The starting design is a 123-residue nanobody aimed at a DUF3301 domain-containing protein from Pseudomonadota. Its CDR3 loop runs along a strand of the target, CDR2 leans on a neighbouring helix, and CDR1 reaches both. All structures and effects described here are computed predictions rather than measurements, and real binding may differ.

Target: MWDSWEVFALAAIAALAWWWYDSMRARERALAVAGAACQRDGLQFLDETVECVRTRFVRDEEGRLVLRRSYRFEFSDDGHNRRAGSVVMLGATVESLYLEPFLVQ

Starting design: QVQLQESGGGLVQAGGSLRLSCTTSGRTLDIITLSWFRQAPGEEREFVGAIMLLDGIIDYADSVKGRFTISRDNAKNTFYLQMNSLKTEDTAVYYCAARLILVSPSEEPGYYWGQGTQVTVSS

Computed backbone of the complex, before any changes:
């Protein structure tokens, strides 16, 4: 018979695996969105990476508990500067995208 | 600065189909998300579905998955909602909404709304 400790340990491992998987999916989508935004406007996506700077539990319109994650990235409009951008993910959905003002080519 | 105009609403029998259109104008190049919402009388506005324009991913509310289809015609700046297998519960005012790229990091994201179009599903 399984001890209650063993059941709790298995549940914790499953929760951590889900958290890791959900975090990877959100980061991958944020990377794709940041890259697409840079490509659309002819910007250089610096380091091709995003940094998660804040994560919160929030409820969506259906009352479901989801993670709201804020990602930061950098881009260049002339190849020599660094300008800031951010992507906010609500679960797997993009909630907002910001690009620091730059010169349009 | 973006304007949205819905069309295509009307009366349809249960099990029928209807296609809604949303025409966008103004700052259409800055739009990042196009969404459909609906609101029945006395109820809160409900998400129906959305398309993220940068990667093309479409998301639907669970209540409409498999019945509703979102599509877009970039040449006409038109965003569609094809509604099939309509139920009386789908009766509502349907709104087209857009989110634009933010110009400030402290700015809260918000929607630009159309005026809405009435959809009535009779039994």
């Amino acid at each position: 018979m399984w001890d209650s400790w063993e059941v709790f340990a298995l549940a914790a491992i499953a929760a951590l695996a889900w958290w890791w998987y959900d975090s990877m999916r959100a980061r991958e989508r944020a990377l794709a969105v940041a890259g697409a935004a840079c490509q659309r406007d002819g910007l250089q996506f610096l380091d091709e990476t995003v940094e998660c700077v804040r994560t919160r539990f929030v409820r969506d319109e259906e009352g479901r508990l989801v993670l709201r994650r804020s990602y930061r990235f950098e881009f260049s409009d002339d190849g020599h500067n660094r300008r800031a951008g951010s992507v906010v993910m609500l679960g797997a959905t993009v909630e907002s995208l910001y690009l620091e003002p730059f010169l349009v080519q | 600065q973006v304007q949205l105009q819905e069309s295509g609403g009307g009366l349809v029998q249960a099990g029928g189909s209807l296609r809604l259109s949303c025409t966008t104008s103004g700052r259409t190049l800055d739009i990042i998300t196009l969404s459909w919402f609906r609101q029945a009388p006395g109820e809160e506005r409900e998400f129906v579905g959305a398309i993220m324009l940068l990667d093309g991913i479409i998301d639907y509310a669970d209540s409409v998955k498999g019945r509703f289809t979102i599509s877009r015609d970039n040449a006409k700046n038109t965003f569609y909602l094809q509604m099939n297998s309509l139920k009386t519960e789908d009766t509502a005012v349907y709104y087209c909404a857009a989110r634009l790229i933010l110009v400030s990091p402290s700015e809260e994201p918000g929607y630009y709304w159309g005026q809405g179009t009435q959809v009535t599903v009779s039994s």

Numbering is sequential along each chain and follows no antibody scheme. Residues are the binder's unless labelled as the target's. Leu102 forms a backbone hydrogen bond with target Leu97, while Ile32, Ile101, Pro105 and Pro109 rest on the same strand. Met52, Leu54, Asp55 and Ile57 meet the helix, and framework residues Phe37 and Phe47 lie against target Glu61.

Each trial modifies the baseline, the best design so far. The first, D55S, changes the CDR2 aspartate that forms a salt bridge with target Arg29. The variant is predicted to bind less avidly than the baseline. The model cannot place it reliably, but a short, neutral serine presumably gives up the attraction to the arginine.

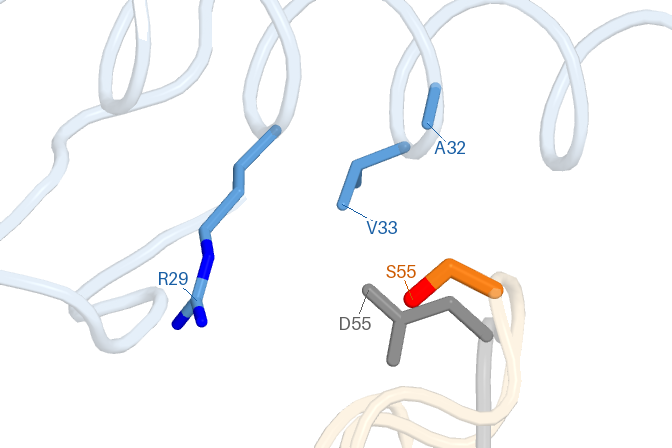
D55S beside target Arg29, Ala32 and Val33, with the old side chain gray, the new one orange and the target's residues blue. Each close-up shows one of several predicted models, with close polar atoms joined by dashes; the text follows the consensus of the predictions, so the two can differ.

Trial 2, M52Y, replaces a CDR2 methionine lying against target Val33 and Val94. If you make this change, predicted binding goes up sharply, and the variant becomes the baseline. Tyr52 rests on target Thr93 and Val94, while Leu54 picks up target Val33. The broad, rigid ring may fill the space between helix and strand better than a flexible methionine.

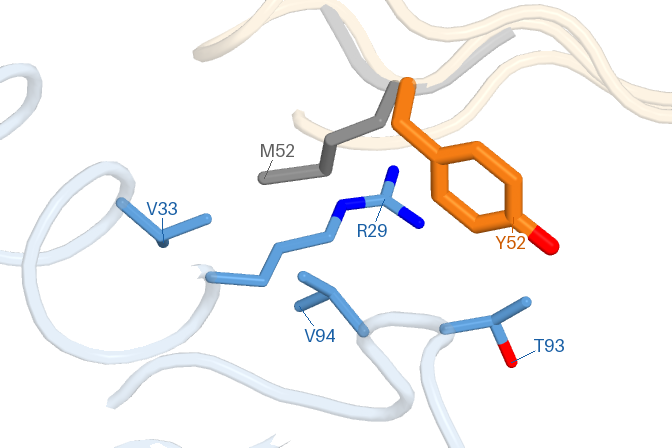
M52Y among target Arg29, Val33, Thr93 and Val94.

Trial 3, L54V, shortens the leucine touching target Val33 and Ala37. Engineered into the baseline, it loosens modelled binding. Valine still meets both residues and adds target Ala36, so the contacts alone don't explain the loss. Leucine's longer reach may give a snugger fit.

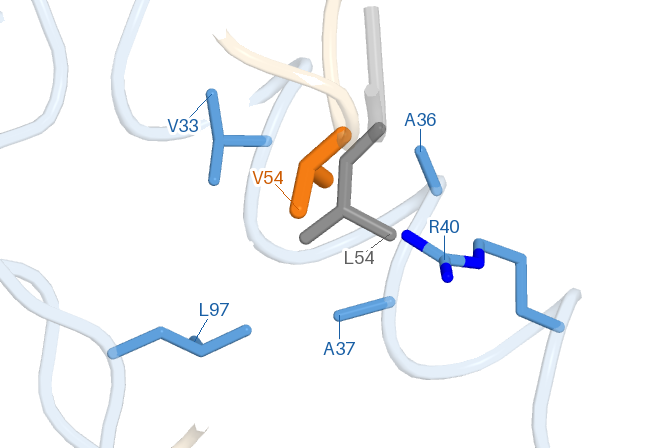
L54V with target Val33, Ala36, Ala37, Arg40 and Leu97.

Trial 4, E108P, changes a CDR3 glutamate with no steady target contact. The variant is expected to bind about as well as the baseline and is not kept. Proline finds no partner either, and Pro109 loses its contact with target Ser96. Position 108 seems to contribute little directly.

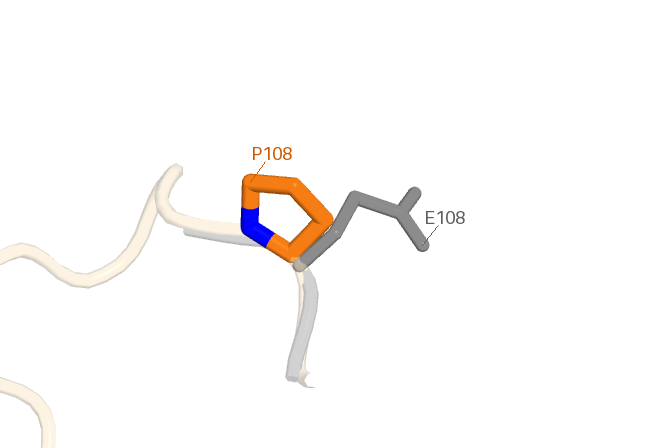
E108P, with no target residue close enough to be drawn.

Trial 5, P105V, swaps the CDR3 proline that sits against target Tyr98. With this change, computed binding goes down steeply. Valine still touches the tyrosine, but Pro109 comes away from target Ser96. Proline restricts the backbone and stacks well on aromatic rings, so it may supply both loop shape and fit here.

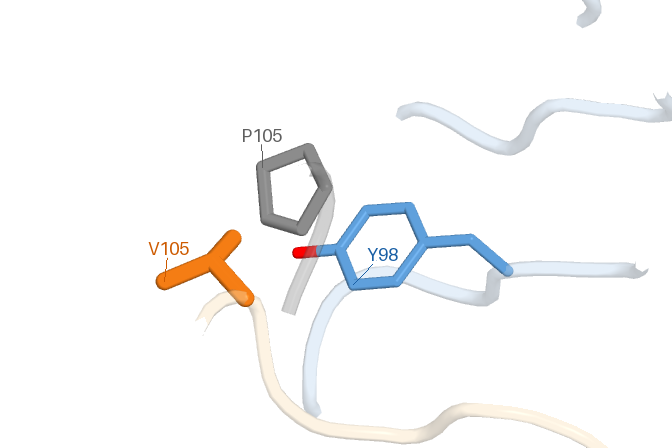
P105V beside target Tyr98.

Trial 6, P109Y, puts an aromatic ring in place of the proline resting on target Glu95 and Ser96. The change greatly loosens predicted binding, and the model finds no dependable arrangement for the complex. There is probably too little room for tyrosine this close to the strand.

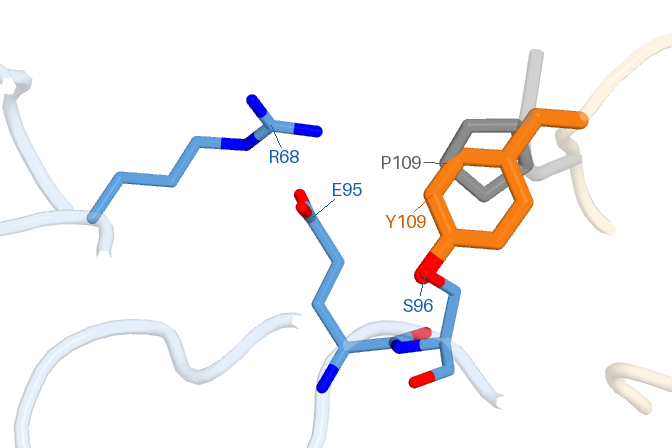
P109Y laid onto the earlier design's pose, with target Arg68, Glu95 and Ser96.

Trial 7 is D59E+R99Y+V103Y. Asp59 grazes target Thr93, Arg99 hydrogen-bonds to the backbone of target Glu95, and Val103 brushes target Tyr98 and Pro101. The variant is predicted to bind far less avidly than the baseline, and its placement is uncertain. Losing the arginine's hydrogen bond is a plausible cause, but this trial cannot separate the three changes.

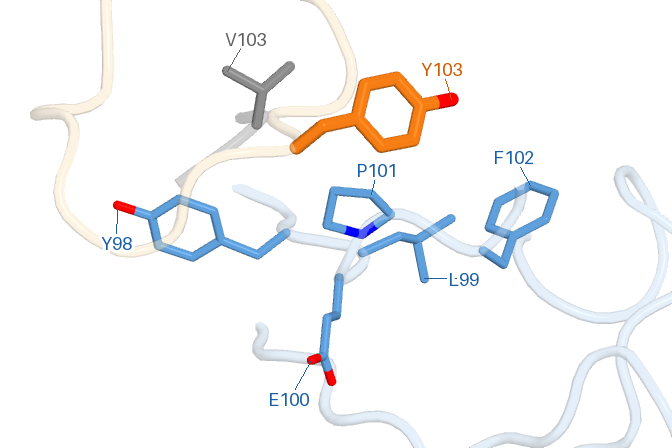
V103Y, one of the three changes, near target Tyr98, Leu99, Pro101 and Phe102.

Trial 8, D30S, removes a CDR1 charge that only just reaches target Arg40. If you make it, modelled binding stays put, and so does the baseline. Serine has no lasting contact, though Leu54 now meets target Arg40 and Asp55 settles against target Arg29. Unlike Asp55, Asp30 apparently gains little from having an arginine nearby.

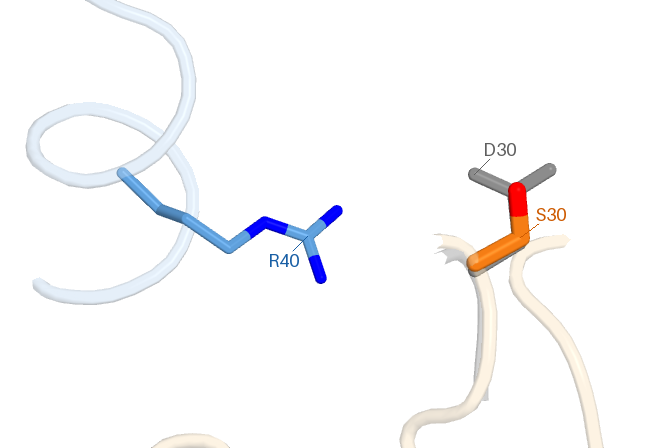
D30S beside target Arg40.

Trial 9, I57G, strips away a CDR2 side chain in light contact with target Arg29. Built into the baseline, it weakens predicted binding. Glycine still grazes the arginine, but Tyr52 loses target Val94 and Leu54 loses target Val33. This suggests that a side chain at 57 braces its neighbours, whereas glycine lets the loop slacken.

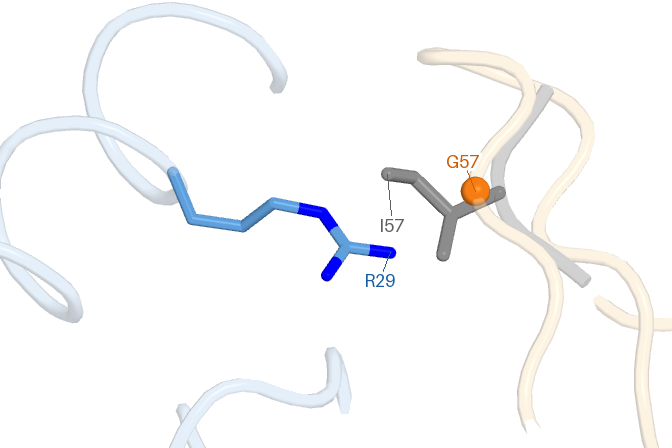
I57G beside target Arg29.

Trial 10 makes V103Y alone, at the CDR3 valine that skims target Tyr98 and Pro101. The variant is expected to bind more avidly than the baseline and takes its place. Tyr103 lies against target Leu99, probably covering hydrophobic surface that valine could not reach. That points to D59E, R99Y or the combination of changes as the trouble in trial 7.

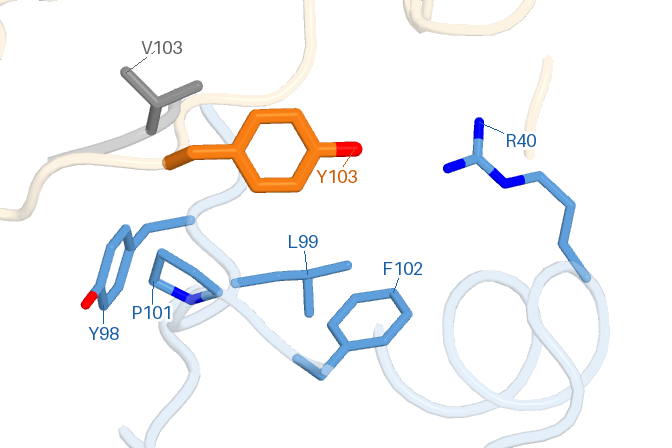
V103Y with target Arg40, Tyr98, Leu99, Pro101 and Phe102.

Trial 11, T33W, enlarges a CDR1 threonine that lightly touches target Val94. Make this change and computed binding falls a long way. For all its size, tryptophan manages only glancing contact with target Val94 and Glu95. It likely crowds the interface without finding a pocket.

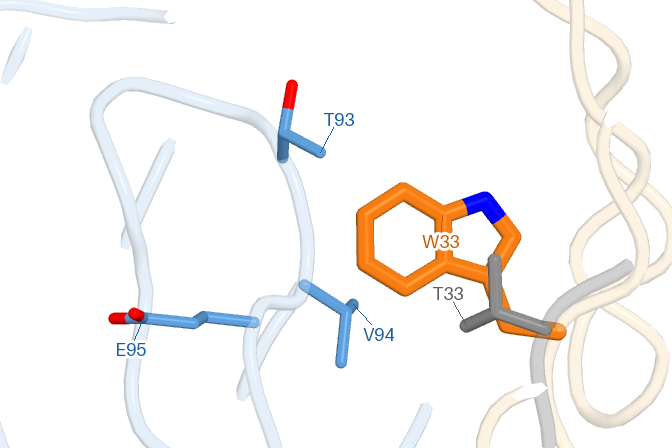
T33W near target Thr93, Val94 and Glu95.

Trial 12, R99K, changes the CDR3 arginine that, in this baseline, forms a salt bridge with target Glu61 and a hydrogen bond to the backbone of target Glu95. The change preserves predicted binding and is not carried forward. Lysine keeps the hydrogen bond without the salt bridge, which suggests the bridge is dispensable.

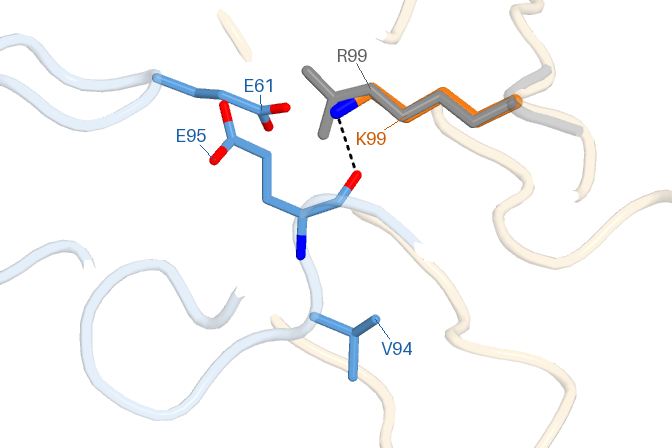
R99K with target Glu61, Val94 and Glu95.

Trial 13 is L29S+I32L+P109G. In CDR1, the backbone of Leu29 hydrogen-bonds to target Arg40, and Ile32 rests on target Ser96 and Leu97. In CDR3, Pro109 meets target Glu95 and Ser96. The variant is predicted to bind more avidly and becomes the baseline.

Ser29 and Leu32 keep their predecessors' contacts, Gly109 has no steady partner, and Tyr52 loses target Thr93. These contacts don't explain the gain, and no single change can take the credit. They do illustrate how a bond made through the backbone can survive a very different side chain.

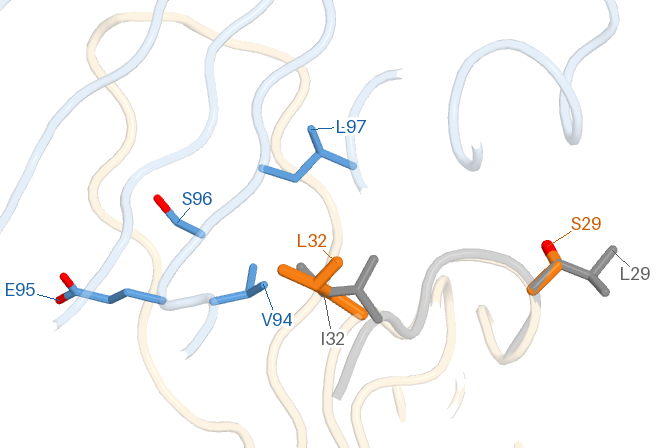
I32L and L29S, with target Val94, Glu95, Ser96 and Leu97.

Trial 14, I101T, puts a smaller, polar residue where isoleucine nestles against target Leu97 and Leu99. If you make it, predicted binding drops sharply. Threonine only brushes target Leu97 and the nanobody shifts, with Ser29 losing its bond to target Arg40 and Tyr52 its contact with target Arg29. Ile101 looks like a hydrophobic anchor that helps position the other loops.

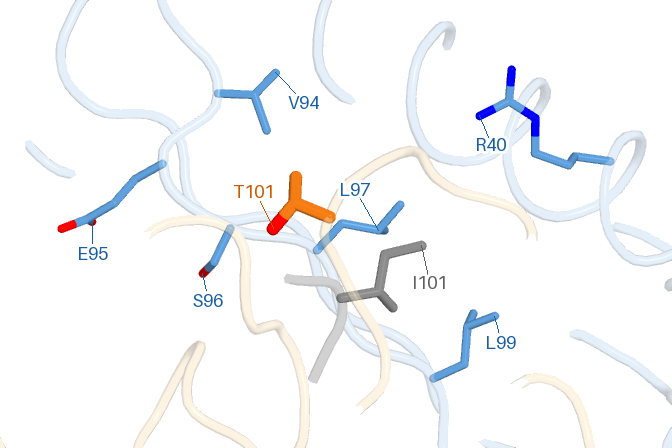
I101T with target Arg40 and strand residues including Leu97 and Leu99.

Trial 15 is Y52H+I101M+P105V. Tyr52 currently touches target Arg29 and Val94, Ile101 sits on the two target leucines, and Pro105 lies against target Tyr98. Together, the changes greatly loosen modelled binding.

His52 meets only target Thr93, Met101 trades target Leu99 for target Arg40, and Val105 scarcely reaches target Tyr98, although Tyr103 gains target Phe102. P105V was very costly alone and might account for the result, so the other two changes remain hard to judge.

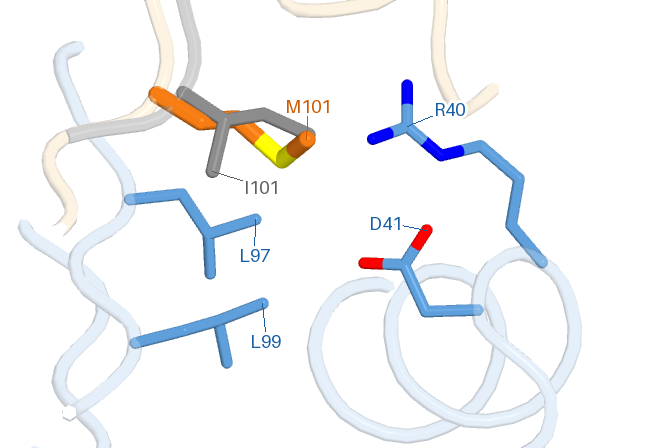
I101M, one of the three changes, with target Arg40, Asp41, Leu97 and Leu99.

Trial 16 tries R99K in the newer baseline, where the arginine's only contact is its hydrogen bond to the backbone of target Glu95. The variant is expected to bind about as well as the baseline, and arginine stays. Lysine again makes the bond, so either long, positively charged donor seems to serve.

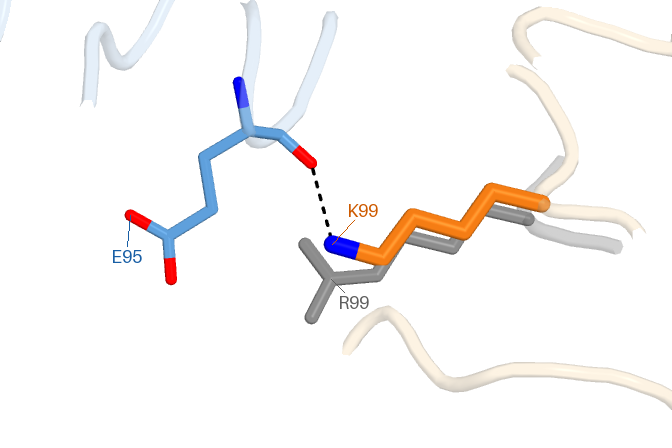
R99K beside target Glu95.

Trial 17, I57M, exchanges the isoleucine, now resting on target Arg29, for an unbranched side chain. With methionine there, computed binding holds level, and the baseline is unchanged. Met57 keeps the contact, while Tyr52 loses its own with that arginine. Taken with the glycine result, this suggests that bulk at 57 matters more than exact shape.

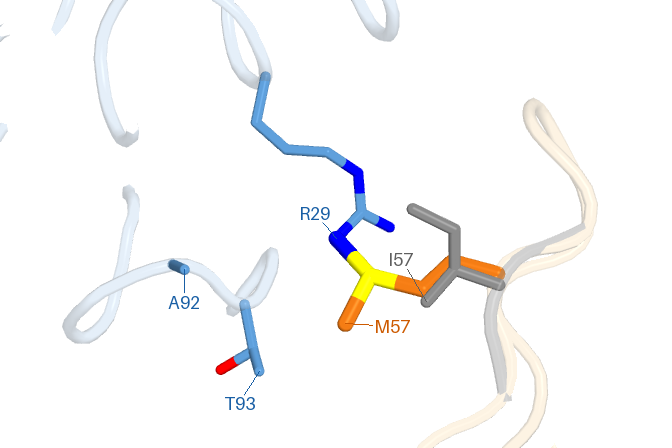
I57M with target Arg29, Ala92 and Thr93.

Trial 18, L102I, alters the CDR3 residue that pairs its backbone with those of target Leu97 and Leu99 and leans on target Tyr98. Engineered into the baseline, it preserves predicted binding and is not adopted. Isoleucine retains all these contacts, probably because the pairing uses main-chain atoms and the two side chains are similarly hydrophobic.

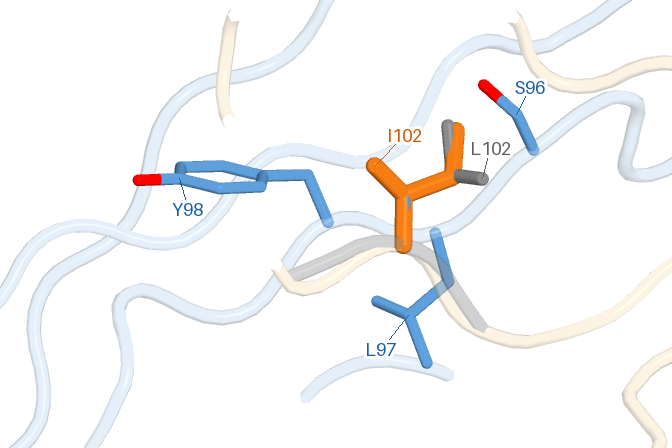
L102I along target Ser96, Leu97 and Tyr98.

Trial 19 is T33S+I57G+L102P. Thr33 grazes target Val94, Ile57 lies on target Arg29, and Leu102 pairs with the target strand. The variant is predicted to bind far less avidly than the baseline, with no trustworthy placement on the target. Proline lacks the backbone NH needed for full strand pairing, and I57G was unfavorable alone. Both may contribute, and the effect of T33S is unknown.

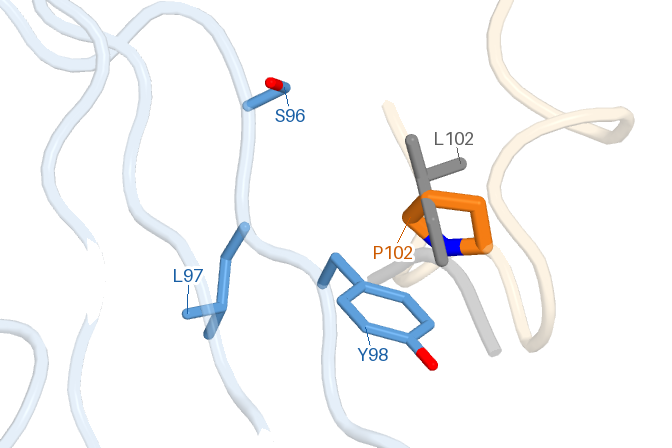
L102P laid onto the earlier design's pose, with target Ser96, Leu97 and Tyr98.

The best design overall is the one from trial 13, carrying L29S+I32L+M52Y+V103Y+P109G. It is predicted to bind far better than the start, and its interface is modelled with confidence.

Final design: QVQLQESGGGLVQAGGSLRLSCTTSGRTSDILTLSWFRQAPGEEREFVGAIYLLDGIIDYADSVKGRFTISRDNAKNTFYLQMNSLKTEDTAVYYCAARLILYSPSEEGGYYWGQGTQVTVSS

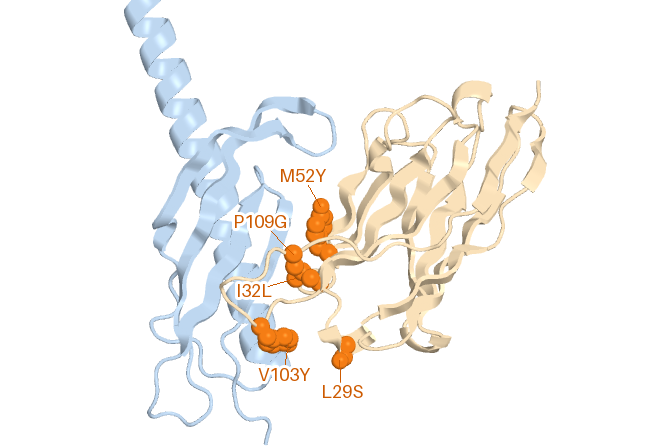
The final complex, with the target pale blue, the binder pale orange and the side chains that differ from the start as orange spheres.

The predictions favor a binder that pairs its CDR3 backbone with target Leu97 and Leu99 and covers that strand with hydrophobic side chains: isoleucine at 101, leucine or isoleucine at 102, tyrosine at 103 and proline at 105. Arginine or lysine at 99 supplies a hydrogen bond to the backbone of target Glu95. On the helix side, they favor tyrosine at 52, leucine at 54, aspartate at 55 opposite target Arg29, and a substantial side chain such as isoleucine or methionine at 57.

Ser29, Leu32 and Gly109 are supported only as a set, while positions 30 and 108 tolerate the changes tried. The predictions argue against large aromatics at 33 or 109, a small polar residue at 101, valine at 54 or 105, glycine at 57 and removing the charge at 55. Proline at 102, though tested only in combination, is also best avoided, since it would be expected to interrupt the backbone pairing with the target.